# Recognition of an IS607 family transposase by a minibinder

A protein surface that mixes hydrocarbon with charge poses a double problem: a partner must cover the nonpolar groups without stranding the charged ones away from water. The largely helical site considered here, on an IS607 family transposase from Enterocloster, was such a surface. All structures and binding effects described below were computed rather than measured.

Target sequence: MDTTKTTNYKPKEFAARLGVSVKTLQRWDREGVLQAKRTPTNRRYYMEEQYRAFQGIHTEKDERAVVIYARVSSRNRRRELMAQTAFLKTFCNARGMIVEKCIEEYGSGLDYKREAWNGLLEMVMAGQVKTIVITGRDRFVRFGYEWFEQFCHRYQTEILVVNNEWLSPAEELAQDVQTVLAAFGERLCSLRKYGQQIQQDREIAGEILDQDIPREASGD

Starting binder sequence: SKPAKVTKRAFKLGFIDKSNLRYYFGGDDPEGAEEYFEEMDLDQIVSILLFLYIIVFLSLEEEPSEEGVEIALELKEMLKEGTKELLEED

The 90-residue binder met the target mainly through its fourth and fifth helices. Each variant was made from, and compared with, the working design, meaning the best design so far. Below, residues numbered up to 90 are the binder's, and higher numbers are the target's.

## D43K

Versus the working design, the D43K variant was predicted to be about as good a binder. Asp43, on helix 4, had only grazed target Leu173. Lysine packed against that leucine and hydrogen-bonded to the backbone of Glu165 and Ser168, yet these contacts brought no evident advantage, and the mutation was set aside.

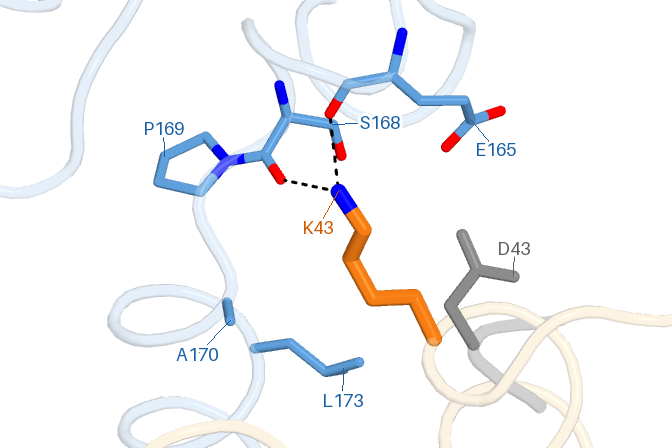
D43K, with the old side chain gray, the new one orange, and target residues, including Glu165, Ser168 and Leu173, blue. Each close-up shows one of several predicted models, with close polar atoms joined by dashes; the text goes by what most predictions agree on, which may be fewer bonds.

## E66Y

The computed verdict on E66Y was neutral for binding. Glu66, on helix 5, had made glancing contact with target Gly195, whereas tyrosine rested on Gln196. The position probably lay too near the rim to matter much, and glutamate stayed.

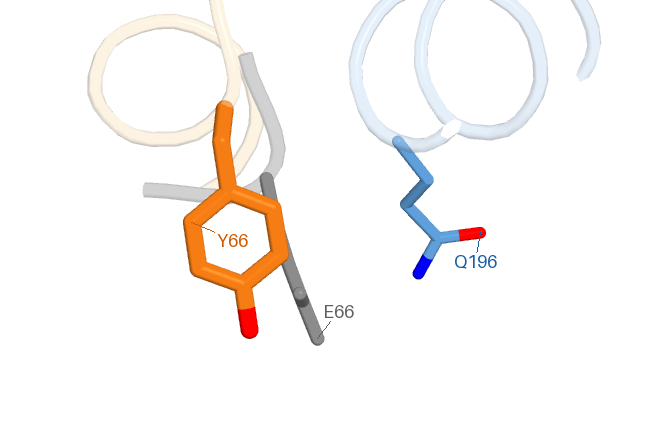
E66Y beside target Gln196.

## V69E

When introduced into this binder, V69E severely impaired predicted binding. Val69, on helix 5, had nestled against target Leu188, Leu191 and Arg192. The variant could not be placed reliably and was dropped. Desolvating a carboxylate beside two leucines plausibly cost more than the arginine could repay.

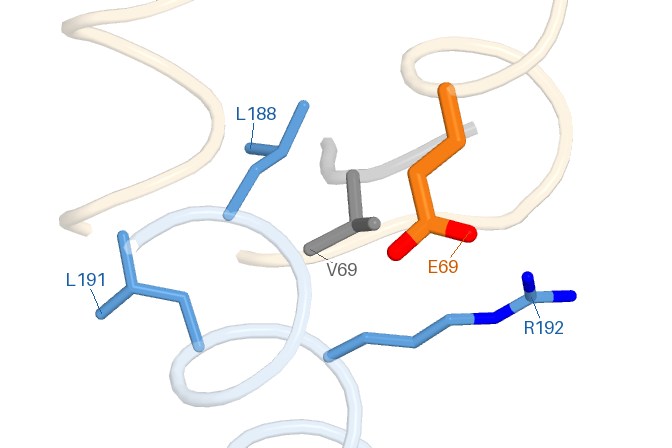
V69E laid onto the earlier pose, near target Leu188, Leu191 and Arg192.

## D43S/L50D/K76Y/L79H

With D43S/L50D/K76Y/L79H, modelled affinity fell far below that of the working design. Leu50, on helix 4, had contacted target Phe143, Asp176, Val177 and Val180, while Lys76 and Leu79 on helix 5 covered Leu181 and Val177. No dependable pose emerged. Burying Asp50 was a likely liability, although its effect was not isolated, and all four mutations were discarded.

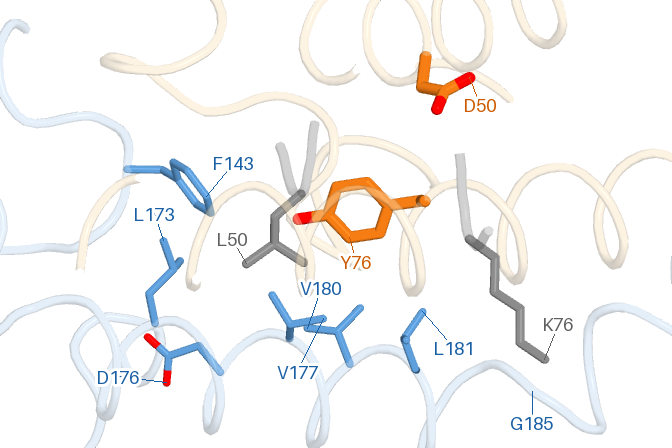
L50D and K76Y laid onto the earlier pose, near target Phe143, Val177, Val180 and Leu181.

## P64S

The model suggested that P64S left affinity about where it was. The loop residue Pro64 had leaned on target Tyr194; serine only brushed Leu191. In the shifted pose, binder Val69 lost Leu191 and Arg192 while Tyr23 gained Glu146, perhaps in compensation. Proline was retained.

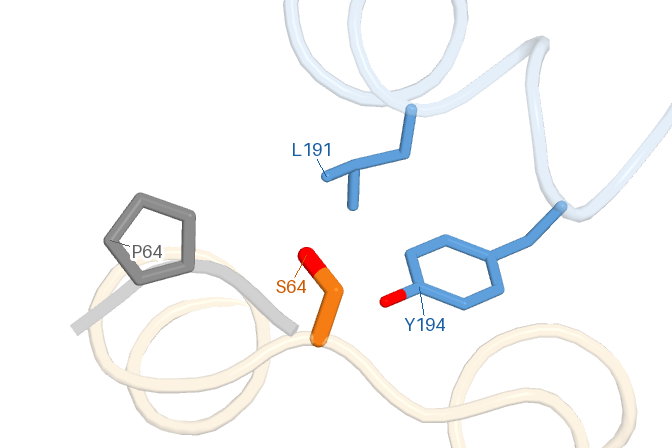
P64S near target Leu191 and Tyr194, with the old binder laid onto the new pose.

## F51E/F57M/L73E/D90Q

Versus the working design, F51E/F57M/L73E/D90Q was predicted to be much the stronger binder. On helix 5, Glu73 preserved the leucine's contact with target Leu188 and added a salt bridge to Arg192. On helix 4, Met57 kept Phe184 and Leu188 but gave up Arg187 and Leu191, and Glu51 still lay against Phe143. The terminal Gln90 settled on Ala170, which aspartate had scarcely reached.

The pose also shifted, bringing binder Tyr23 against Tyr145 and Glu146 and moving Leu50 from Phe143 to Arg142. The salt bridge offered an attractive explanation, but no single mutation could be credited. This variant became the working design.

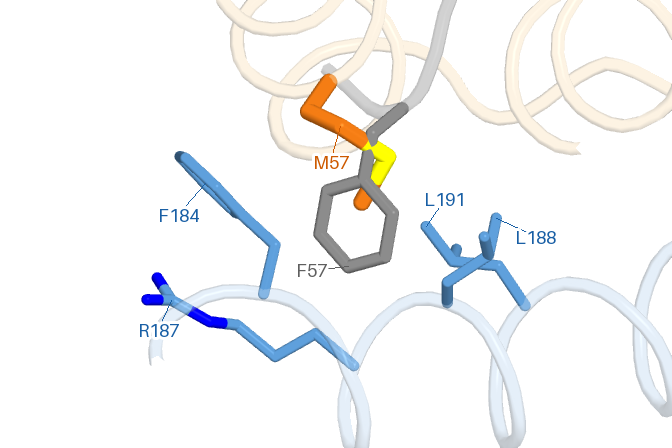
F57M among target Phe184, Arg187, Leu188 and Leu191.

## Y23R/D43L/E51R/E73Y

The combination Y23R/D43L/E51R/E73Y was computed to destabilize binding. Tyr23, on helix 2, had made a backbone hydrogen bond with target Arg137 and packed against Tyr145 and Glu146. Neither Arg23 nor Arg51 found a steady partner, and Tyr73 touched Arg192 without a salt bridge. As the pose moved, these losses apparently outweighed the new packing of Leu43 on Pro169, Ala170 and Leu173. The variant was not kept.

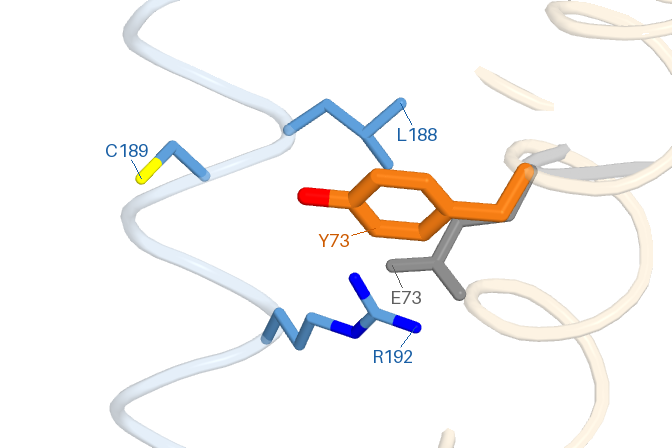
E73Y near target Leu188 and Arg192, with the old binder laid onto the new pose.

## D43K in the new background

Introduced into the current binder, D43K improved predicted binding and was carried forward. Where aspartate had skimmed target Leu167, Ser168 and Leu173, lysine hydrogen-bonded to the backbone of Glu165 and Ser168 and packed against Ala170 and Leu173. An amine on a hydrocarbon stem suits such a mixture of carbonyls and nonpolar groups. Similar contacts had earlier brought no gain, so the benefit probably depended on the intervening mutations or the shifted pose.

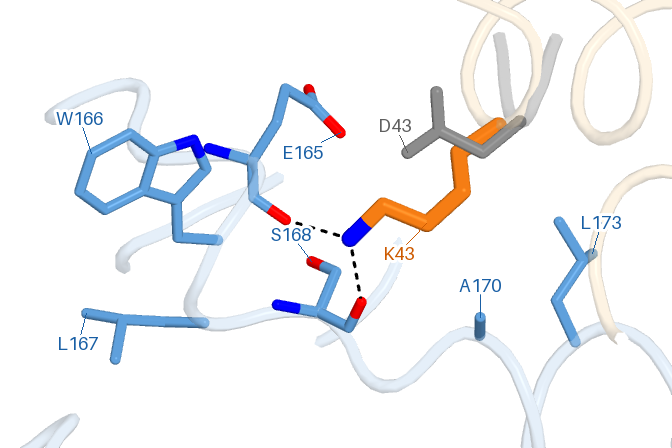
D43K beside target Glu165, Ser168, Ala170 and Leu173.

## N20L/L50Y/E51S/E61D

With N20L/L50Y/E51S/E61D, expected affinity decreased sharply, and the variant was rejected. Lacking a trustworthy pose, it could be read only through the earlier contacts. Tyrosine may have crowded the space that Leu50 filled among target Arg142, Asp176, Val177 and Val180, and the shorter Asp61 may have missed the salt bridge that Glu61 made with Arg187.

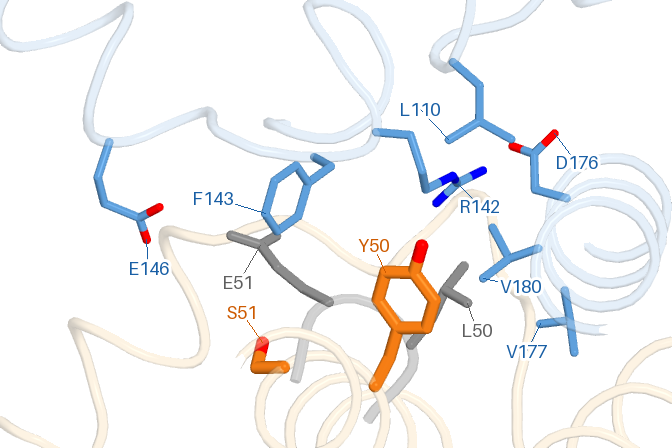
L50Y and E51S laid onto the earlier pose, near target Arg142, Phe143 and Val180.

## R22M/Y23A/K43R/L50R

The model suggested that R22M/Y23A/K43R/L50R left affinity far lower than before. The binding geometry was uncertain, but Ala23 lacked the ring that had lain against target Arg137 and Glu146, and Arg50 put a charge where leucine had covered two valines. These changes, or disturbance of the Lys43 hydrogen bonds, could have contributed. None was retained.

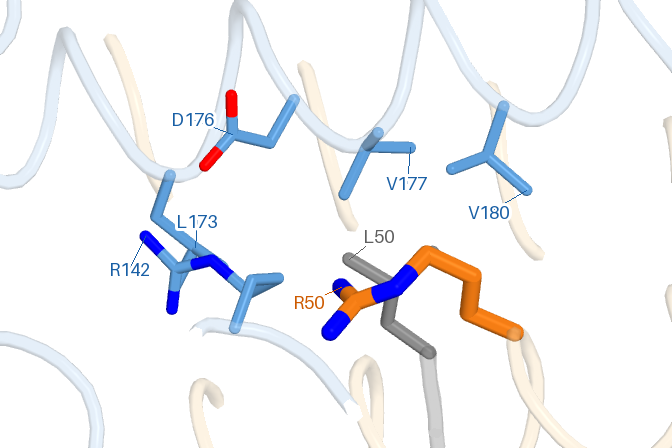
L50R laid onto the earlier pose, near target Arg142, Asp176, Val177 and Val180.

## L50R/P64E/K76G/L87V

Versus the working design, L50R/P64E/K76G/L87V was predicted to be much the weaker binder. It too lacked a credible pose and was dropped. Arg50 was again suspect, especially beside target Arg142. However, Gly76 also removed a side chain from Leu181 and may have loosened helix 5, while the other mutations altered residues facing Leu191, Glu171 and Ala174.

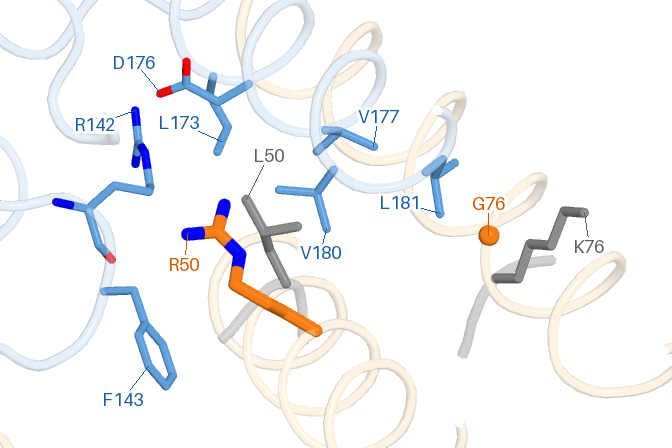
L50R and K76G laid onto the earlier pose, near target Arg142, Val177 and Leu181.

## K43W/S47Y/L50M/E61W

The computed verdict on K43W/S47Y/L50M/E61W was strongly destabilizing for binding. Helix 4 gained packing: Tyr47 lay against target Arg142 and Leu173, Met50 added Leu173, and Trp61 reached Phe184. Yet Trp43 lost the hydrogen bond to Glu165, keeping that to Ser168, and Trp61 could not form the Arg187 salt bridge. Bulk seemingly made a poor substitute for polar pairing, and the working design stood.

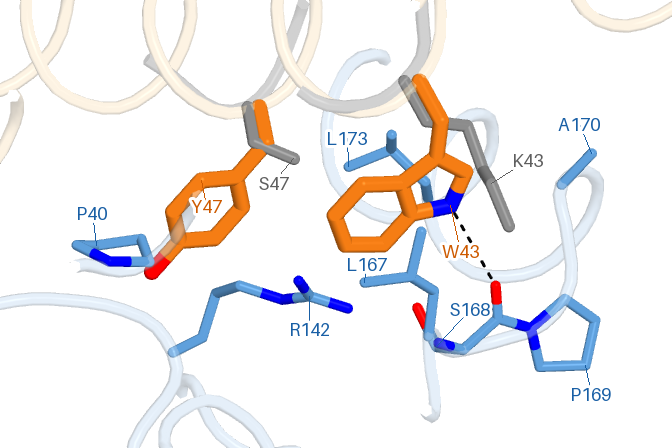
K43W and S47Y near target Arg142, Ser168 and Leu173, with the old binder laid onto the new pose.

## Q44R/S47E/L58A/L86R

When introduced together, Q44R/S47E/L58A/L86R greatly impaired modelled binding and were discarded. Leu58 had covered target Phe184, and Leu86, on helix 5, had covered Ala170 and Leu173. Truncating one and charging the other plausibly spoiled both patches, though no reliable pose was available to support this or to exclude the other two mutations.

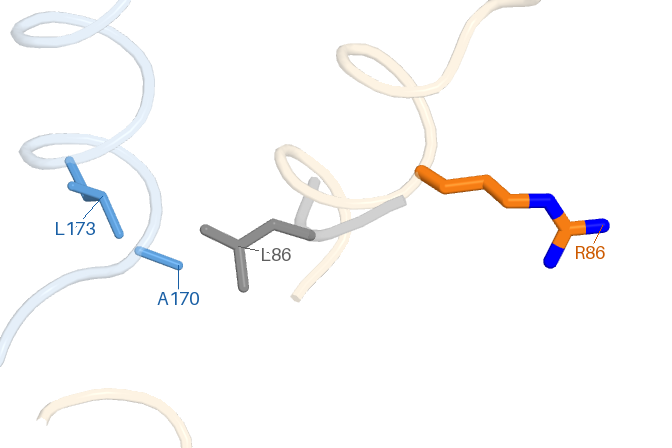
L86R laid onto the earlier pose, near target Ala170 and Leu173.

## T83V

With T83V, predicted affinity decreased relative to the working design. Valine kept the threonine's contact from helix 5 to target Ala174 and added Val177, but binder Lys43 lost its hydrogen bond to Glu165. That indirect loss may have mattered, since the local contacts did not explain the decline. Threonine stayed.

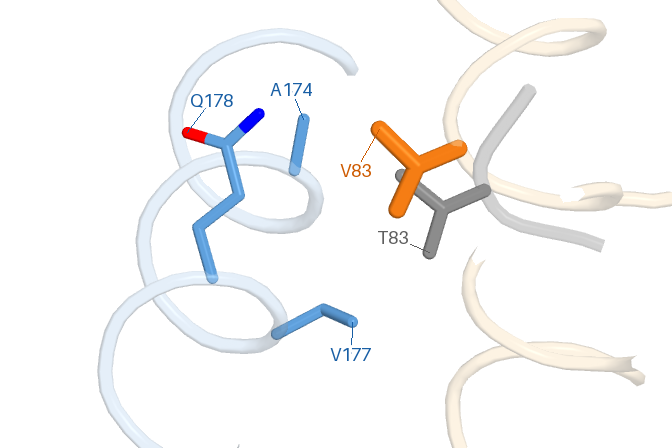
T83V beside target Ala174, Val177 and Gln178.

## E61Q/T83W/L86Y/Q90I

The model suggested that E61Q/T83W/L86Y/Q90I left affinity much lower, with no well-defined pose. Gln61 removed the charge that had paired with target Arg187, and the rings at 83 and 86 may have been too large for the close approach to Ala174 and Ala170. The set was not adopted.

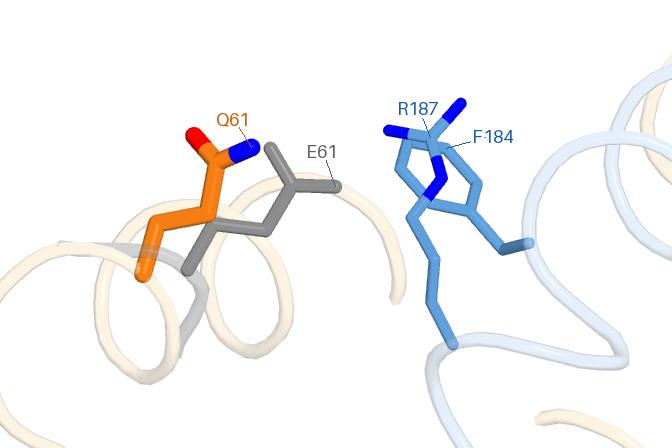
E61Q laid onto the earlier pose, near target Phe184 and Arg187.

## Q44E/P64D/K76S/T83V

Versus the working design, Q44E/P64D/K76S/T83V was predicted to bind about equally well, and did not replace it. Glu44 and Asp64 gave up contacts with target Glu165 and Leu191, and Ser76 hardly reached Leu181. Meanwhile, Val83 packed against Ala174, Val177 and Gln178, and binder Leu79 gained Leu181. Gains may have balanced losses, and the cost of T83V appeared to depend on its company.

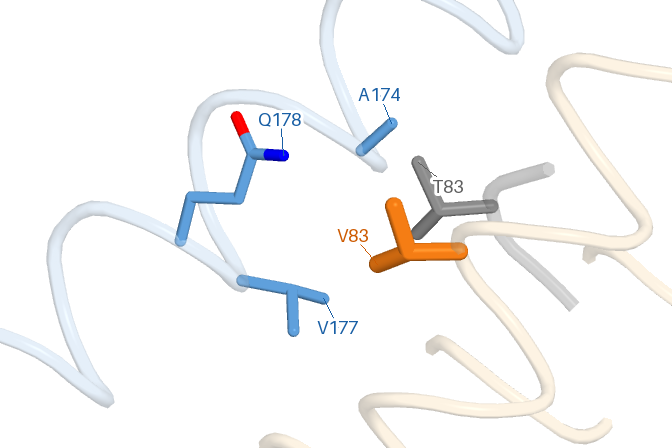
T83V in the combined variant, beside target Ala174, Val177 and Gln178.

## What the target asks of a binder

The best design overall was D43K/F51E/F57M/L73E/D90Q, which had a confidently modelled interface and was predicted to bind far better than the start.

Final sequence: SKPAKVTKRAFKLGFIDKSNLRYYFGGDDPEGAEEYFEEMDLKQIVSILLELYIIVMLSLEEEPSEEGVEIAEELKEMLKEGTKELLEEQ

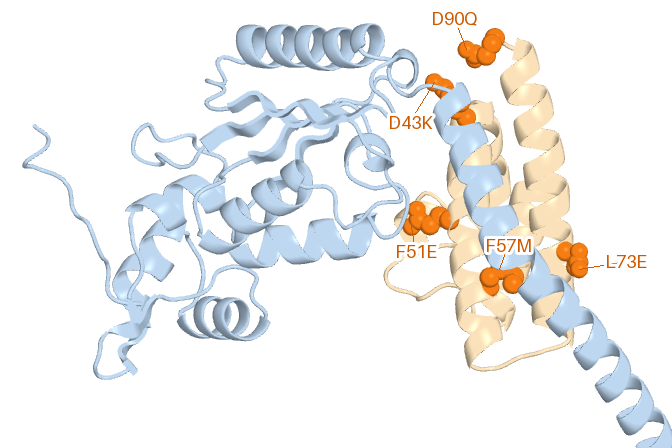
The final complex, with the target pale blue, the binder pale orange, and side chains that differ from the start as orange spheres.

The predictions favored a nonpolar face along the target helix running from Ala170 to Leu191. Binder Leu50, Tyr53, Ile54, Met57 and Leu58 supplied it from helix 4, and Val69, Leu79 and Leu86 from helix 5. Around it they favored long polar side chains with specific partners: Lys43 for the backbone of Glu165 and Ser168, Glu61 for Arg187, and Glu73 for Arg192. Binder Tyr23 added aromatic packing to one side, while positions 64 and 66 tolerated some change.

The clearest thing to avoid was a carboxylate at position 69, and threonine was preferred to valine as a lone change at 83. Less certainly, because the mutations came in groups, the predictions disfavored charge or an aromatic ring at 50 and 86, a large ring at 83, and trading the flanking hydrogen bonds and salt bridges for extra bulk.